# Editing a minibinder against a Bursaphelenchus globin

The binder covers a mostly helical surface on a globin domain-containing protein from Bursaphelenchus. Leucines, alanine and tyrosines form a hydrophobic patch there, bordered by arginines, lysines and a few acidic side chains.

Target sequence: MANREILLKSLEFMPLTREGEKQGVEIYKYSFNHLPAMMPFYHLAEGFTGDSAITSDRFQKLGYKLSLAVHLMANIADQPDTLKAYAREQVLRHISRKVSPRLFRSFFDVLTDWMATKTEITAEMRKEWANLADIYSNEAVSYADELGLVFEENGPPKGA

Starting minibinder, 94 residues: MIEDIENMSDEEFEEFKKEIKDKSVDELMKIAAELIKRLKSLGQLRAVYDLLEVVREKALKENDPEKLKKLIDLYQKLIKAFAEFLAYDDYEED

Predicted structure:
Amino acid sequence: MANREILLKSLEFMPLTREGEKQGVEIYKYSFNHLPAMMPFYHLAEGFTGDSAITSDRFQKLGYKLSLAVHLMANIADQPDTLKAYAREQVLRHISRKVSPRLFRSFFDVLTDWMATKTEITAEMRKEWANLADIYSNEAVSYADELGLVFEENGPPKGA
Amino acid sequence: MIEDIENMSDEEFEEFKKEIKDKSVDELMKIAAELIKRLKSLGQLRAVYDLLEVVREKALKENDPEKLKKLIDLYQKLIKAFAEFLAYDDYEED
Repeated sequence: MANREILLKSLEFMPLTREGEKQGVEIYKYSFNHLPAMMPFYHLAEGFTGDSAITSDRFQKLGYKLSLAVHLMANIADQPDTLKAYAREQVLRHISRKVSPRLFRSFFDVLTDWMATKTEITAEMRKEWANLADIYSNEAVSYADELGLVFEENGPPKGA
Repeated sequence: MIEDIENMSDEEFEEFKKEIKDKSVDELMKIAAELIKRLKSLGQLRAVYDLLEVVREKALKENDPEKLKKLIDLYQKLIKAFAEFLAYDDYEED
């Protein structure tokens, strides 16, 4: 179980205001630059980079959603059964993307690294994000295995 | 009220959150059902998040087992709706 108060404190630099929610697109920029294995799942135009995300209407909308999702995960972090149910729902809603479970876990490391460029992220905060990430990602992997899902060898889902 | 959520300012969201804190469990269930049914915008998604926080706070203080069960069921419905909307990407049509 991850510590809800510590996680929510780490997110104070990006409050759920109209202005604060805009920082979600920066997470996509950072993620594409530091975890490019994510990019094929988004069906991007040739030459698209993390910098391209900043001016993309699509990624501004996705970034806003990601900001809310990051806050949601922190908010429910003290309820492992709820967090696991959320992870299972995310697997169901992303079946067609066939995203590797390793990318789920790696995303949280990228997220905390990005957060550290914006605010002080203590060792305790990193530990609690790692605890949340393990619970979320292990359940996502376990559920994907239960569903018999196969991850594409080249990453991008064809025709998705 | 719910019809104008997508255009609400941060101050209006704070007023919304304040108003729903005083609602009964049954009123919250009605608000949540309408919000989930009409969920199409990022402002409405933020309203779902605000409602999640209020429902959580009420559940932590609720001593009546029947009301607590309703709050827990509502909390789970809101999380499911939140997760469904998050997966939607206009570029990822089906």

The binder lays helices 3 and 4 across the patch, while a loop near its N terminus reaches target R18. All structures and effects on binding here are computational predictions, not measurements. Each step edits the best design so far, called the reference, and is judged against it.

## Step 1: D89W

The prediction for D89W is severely impaired binding. The aspartate, on helix 4, forms a salt bridge with target R58 and rests against L62. Tryptophan instead lies among target M38, F41, Y42, H94, V99, L103 and F104, in a shifted pose that takes binder A83 off target Y86. The new hydrophobic contacts apparently cannot make up for the disturbance.

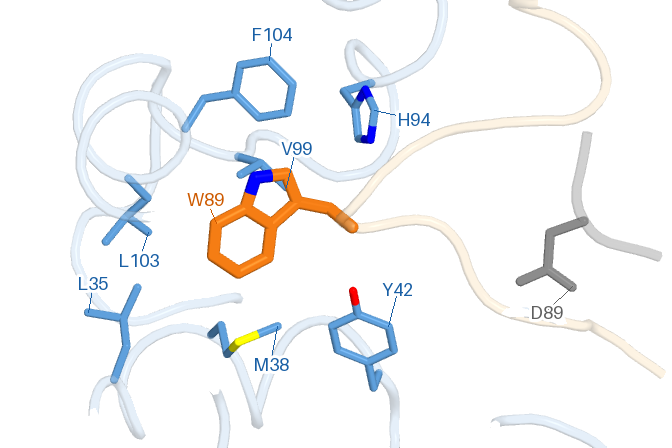
D89W near target M38, Y42, H94 and F104, with the old binder laid onto the new pose, the old side chain gray, the new one orange and target residues blue. Here and below, any dashes link polar atoms that lie close in one sampled model; the text counts only contacts that most of the models share.

## Step 2: E92D

E92D is predicted to be binding-neutral. In the binder's tail, the glutamate lies against target R97, and the shorter aspartate forms a salt bridge with it. An ion pair on a loop may be worth little in competition with water. The edit is not kept.

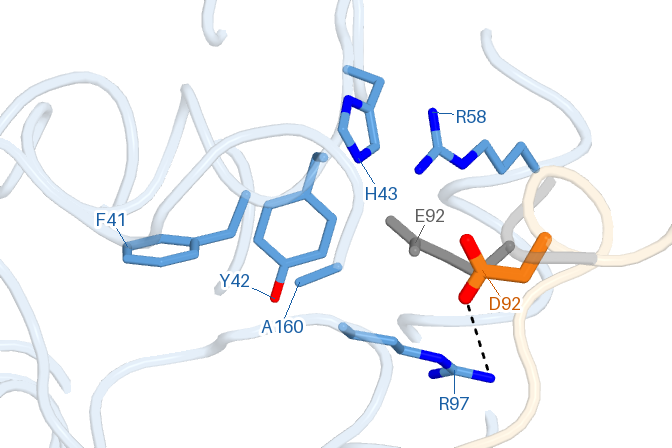
E92D with target Y42, H43, R58 and R97.

## Step 3: N7Q

Following N7Q, the binder is expected to hold the target about as tightly as the reference does. This loop asparagine only grazes target R18, and glutamine finds no lasting contact, so little seems to be at stake. The starting design remains the reference.

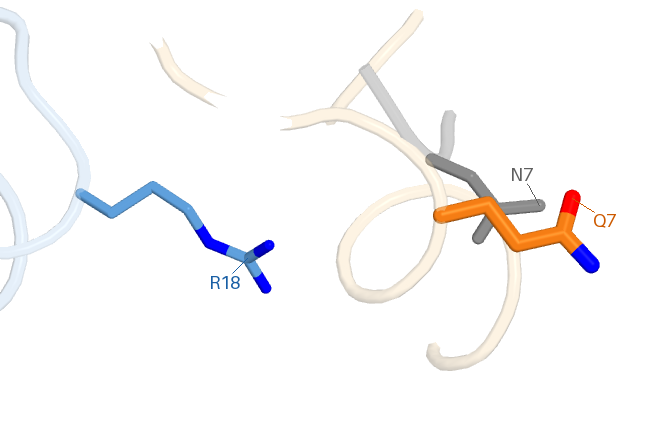
N7Q beside target R18.

## Step 4: M8W

Variant M8W has higher predicted affinity than the reference and replaces it. Both methionine and tryptophan hydrogen-bond to target R18 through the loop's backbone. The ring adds no target contact, so the contacts leave this gain unexplained.

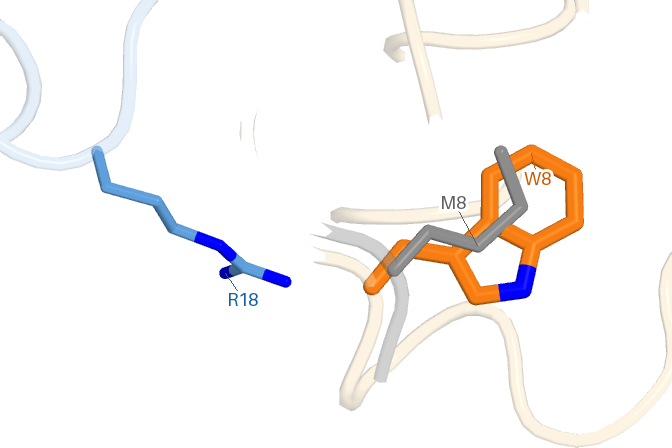
M8W beside target R18.

## Step 5: F82I+L86E

For F82I+L86E, modelled binding improves, and both helix 4 edits are carried forward. Binder F82 covers target L68, A69 and L72, whereas isoleucine only brushes L72. Position 86 leaves target K65 and A69, its new carboxylate making a hydrogen bond to Q90 and a salt bridge with R93.

The pose shifts, letting binder Y49 hydrogen-bond to the backbone of target L68 and binder I72 meet target Q79. An acid suits this basic border, but the two edits' contributions cannot be separated.

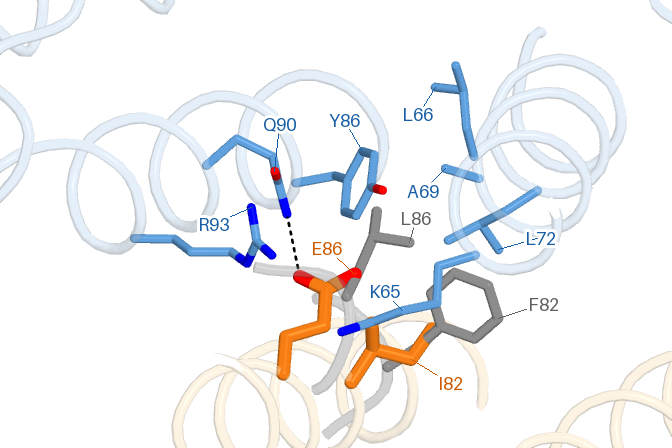
F82I+L86E with target K65, A69, L72, Q90 and R93.

## Step 6: Y49R+E53N+D89N

Y49R+E53N+D89N is a large predicted loss for binding. On helix 3, Y49 lies against target L16, L68 and L72; arginine reaches L16 and H71 but lacks the bond to L68. Binder position 53 trades a salt bridge with target R4 for a hydrogen bond to N75. Neutralizing binder D89 removes the salt bridges it now makes with target K61 and K65. Any of these losses could contribute.

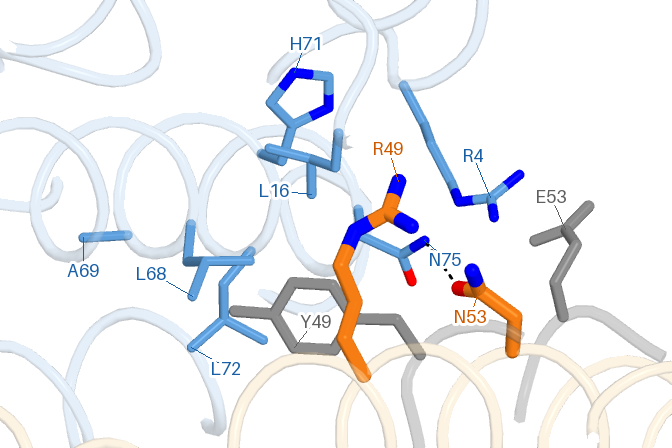
Y49R+E53N with target R4, L16, L68, H71, L72 and N75.

## Step 7: L42P+E53L+Y75L

Following L42P+E53L+Y75L, the binder is expected to bind far less tightly. At the start of helix 3, L42 touches target Y64, K65 and L68, while proline keeps only Y64. Leucine at 53 rests on target N75 and cannot pair with R4. On helix 4, Y75 spans target L72, I76 and Q79, but its smaller replacement makes only glancing contacts. Thinner packing and the missing ion pair are both plausible causes.

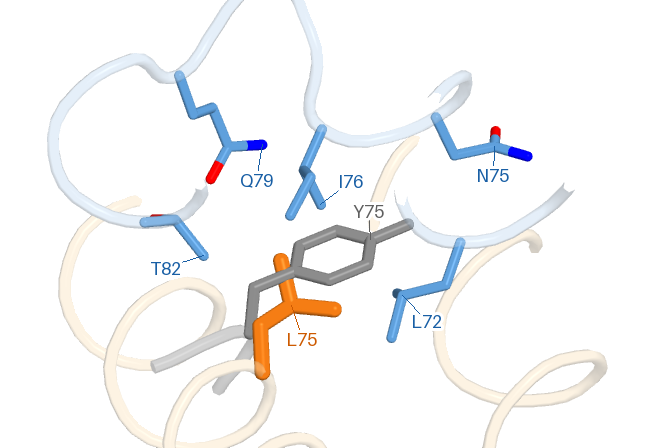
Y75L with target L72, I76, Q79 and T82.

## Step 8: L42P+E86D

Variant L42P+E86D is similar to the reference in predicted affinity and is not kept. Proline retains target Y64 and K65 but loses L68. The shorter acid at 86 stays against target R93, without the salt bridge or the hydrogen bond to Q90. Unless the edits offset each other, neither bond is essential, and proline alone is unlikely to explain step 7.

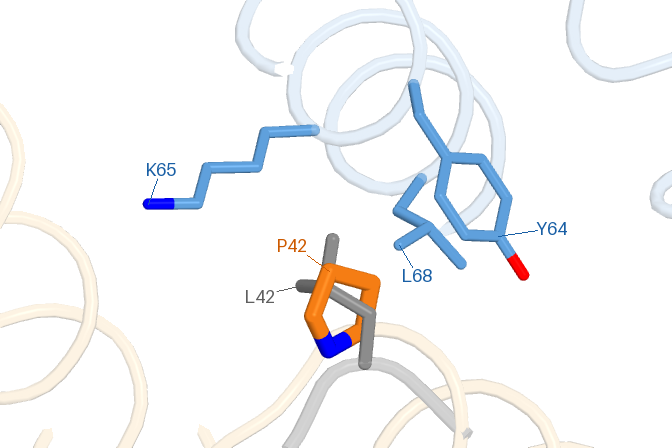
L42P with target Y64, K65 and L68.

## Step 9: S41R+D89E

The prediction for S41R+D89E is much weaker binding. Loop position 41 has no stable target contact as either residue. At 89 the charge is conserved, yet glutamate loses the salt bridges with target K61 and K65, and the pose shifts. Side-chain length may matter here, though adding arginine near a basic surface could also hurt.

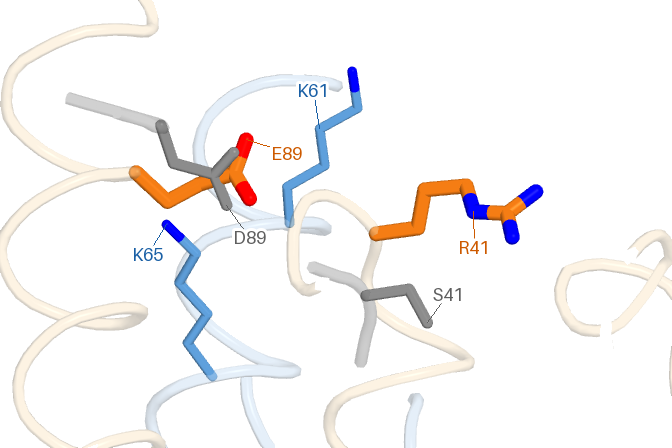
S41R+D89E with target K61 and K65.

## Step 10: I79V

I79V is a predicted loss for binding. This helix 4 isoleucine sits on target A85 and Y86; valine, one carbon smaller, meets L72, T82 and Y86. The binder moves, losing its Y49 bond to target L68 and its I72 contact with target Q79. Isoleucine may act as a spacer that sets how the helix lies.

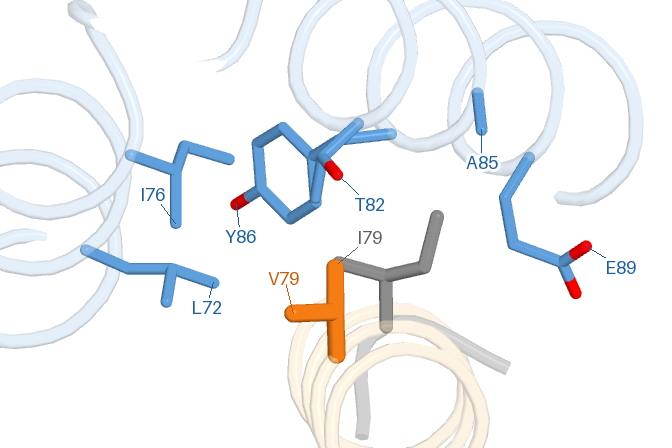
I79V with target L72, T82, A85 and Y86.

## Step 11: Y49H+E93M

Following Y49H+E93M, the binder is expected to bind less tightly. Histidine keeps contact with target L68 and L72 but loses L16 and the backbone hydrogen bond, probably for lack of reach. In the binder's tail, methionine gives up E93's salt bridge with target R97. The pose also shifts, and either edit could be responsible.

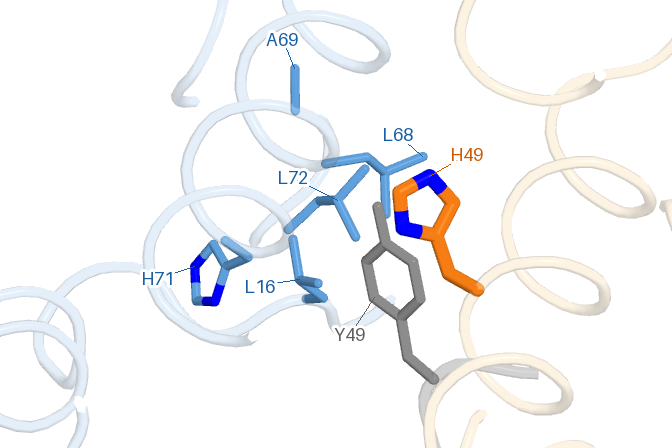
Y49H with target L16, L68, H71 and L72.

## Step 12: E6Y+I72Y+E93Y

Variant E6Y+I72Y+E93Y has far lower predicted affinity than the reference. Binder Y6 keeps the loop's backbone bond to target R18, adds packing against R18, E21 and Y64, and hydrogen-bonds to E21. Binder Y72 stays on target Q79, while position 93 exchanges its salt bridge with target R97 for contact with H43. Meanwhile, binder Y49 and R56 lose their hydrogen bonds to the target backbone, suggesting that peripheral gains come at the expense of helix 3.

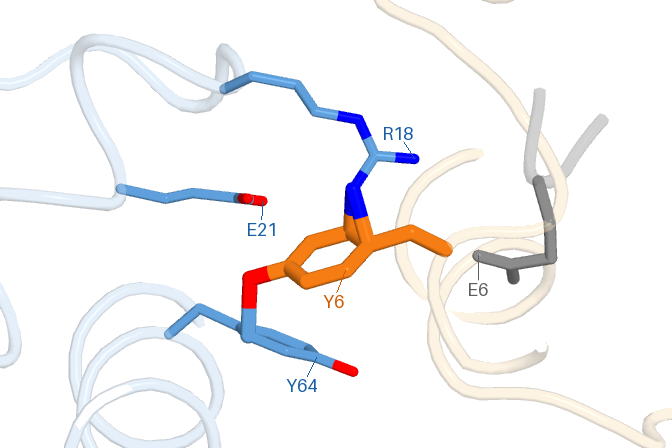
E6Y with target R18, E21 and Y64.

## Step 13: R56K

For R56K, modelled binding is sharply impaired. This helix 3 arginine pairs with target D78, bonds to the backbone of N75 and lies against R4 despite their like charges. Lysine keeps the polar links and adds another to target N75, but no longer packs against R4, and the pose shifts. The flat guanidinium group may supply a fit that charge alone cannot.

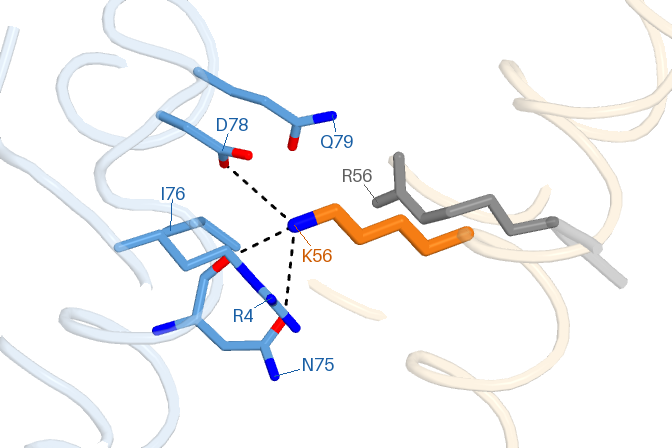
R56K with target R4, N75 and D78, the old binder laid onto the new pose.

## Step 14: L45R+I79F

L45R+I79F is a large predicted loss for binding. On helix 3, arginine keeps the leucine's contact with target L68 but brings a positive charge close to K65. Phenylalanine at 79 leaves target A85 and spreads over L72, I76, T82 and Y86. The pose shifts, and binder Y49 and R56 again lose their bonds to the target backbone. Repulsion, excess bulk or both may be at work.

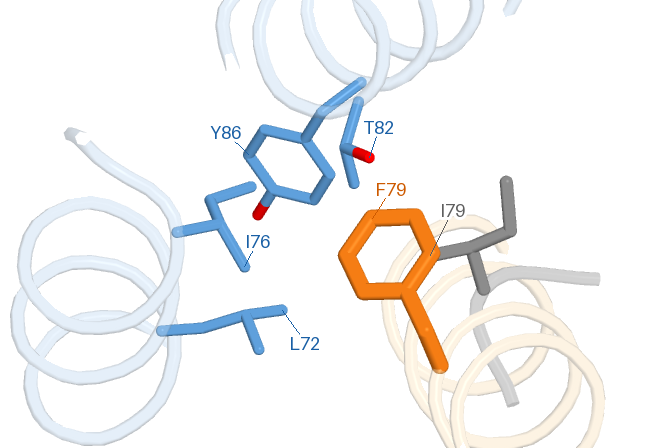
I79F with target L72, I76, T82 and Y86, the old binder laid onto the new pose.

## Step 15: L42P+G43Y+I82F

Following L42P+G43Y+I82F, the binder is expected to bind more tightly, and it becomes the reference. Proline again narrows position 42's contacts to target Y64. Next to it, where glycine makes no steady contact, Y43 lies against target R18, E21 and Y64 and hydrogen-bonds to the first two.

Restoring binder F82 replaces a glancing contact with packing across target L68, A69, L72 and Y86, and binder L78 and I79 also close onto target L72. Both rings plausibly fill underused space, although neither is tested alone.

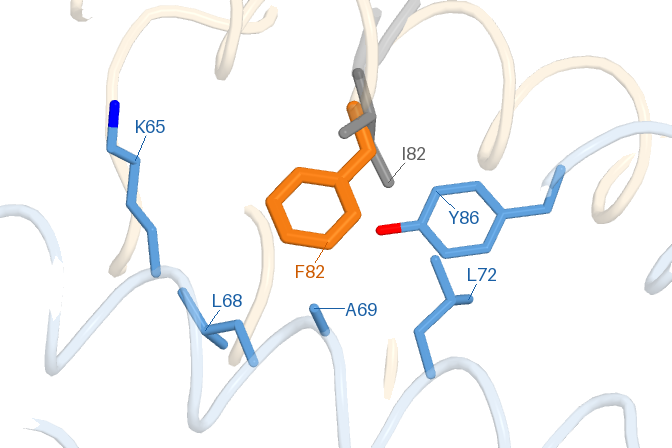
I82F with target L68, A69, L72 and Y86.

## Step 16: R56G+K80P+E86Y

Variant R56G+K80P+E86Y falls far below the reference in predicted affinity. Its placement on the target is too uncertain to read new contacts. In the reference, binder R56 engages target R4, N75 and D78, binder K80 rests on target E89, and binder E86 meets target Y86, Q90 and R93. Besides replacing these side chains, the edits put glycine and proline within helices, which may destabilize the binder itself.

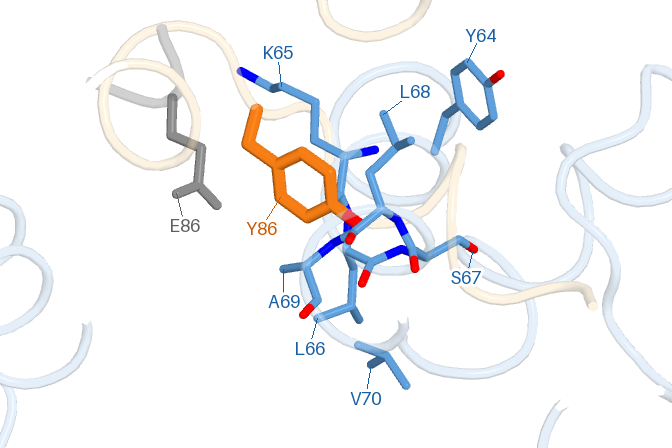
E86Y with target K65, L68 and A69, the variant laid onto the earlier design's pose.

## The resulting design and what the target favors

The best design comes from step 15, carrying M8W+L42P+G43Y+L86E relative to the start. Its predicted binding is far better than the starting design's, and its interface is modelled with confidence.

Final sequence: MIEDIENWSDEEFEEFKKEIKDKSVDELMKIAAELIKRLKSPYQLRAVYDLLEVVREKALKENDPEKLKKLIDLYQKLIKAFAEFEAYDDYEED

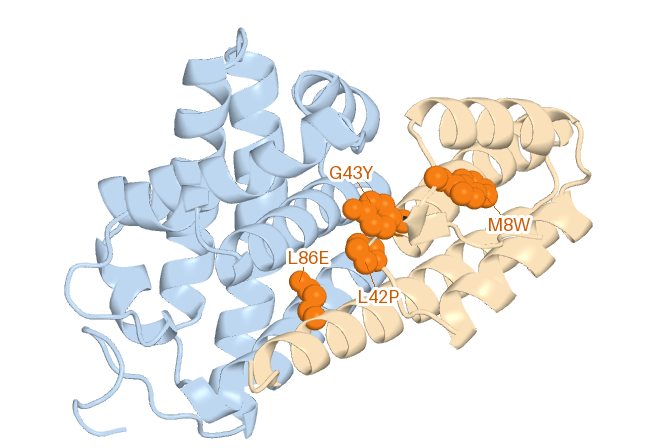
The whole final complex, with the target pale blue, the binder pale orange and side chains that differ from the start as orange spheres.

The predictions favor closely fitted hydrophobic cover over target L68, A69, L72 and Y86. On the binder, that means leucine at 45, isoleucine at 79, phenylalanine at 82 in the best combination, and a tyrosine at 49 that can also hydrogen-bond to the target backbone. Near target R18, they favor tryptophan at binder position 8 and, alongside proline at 42, tyrosine at 43.

At the border, they favor complementary charges of suitable shape: binder R56 against target D78, binder D89 against target K65, and an acid at binder position 86 near target R93, where either length seems tolerated.

They argue against shortening binder I79 or swapping R56 for lysine, conservative as those edits look. Every variant that replaces binder Y49 or D89 also fares worse. Combined edits suggest, less firmly, avoiding positive charge beside target K65, a smaller residue at binder position 75 and proline in the middle of a helix. New contacts seem to help only when the central helices stay well seated.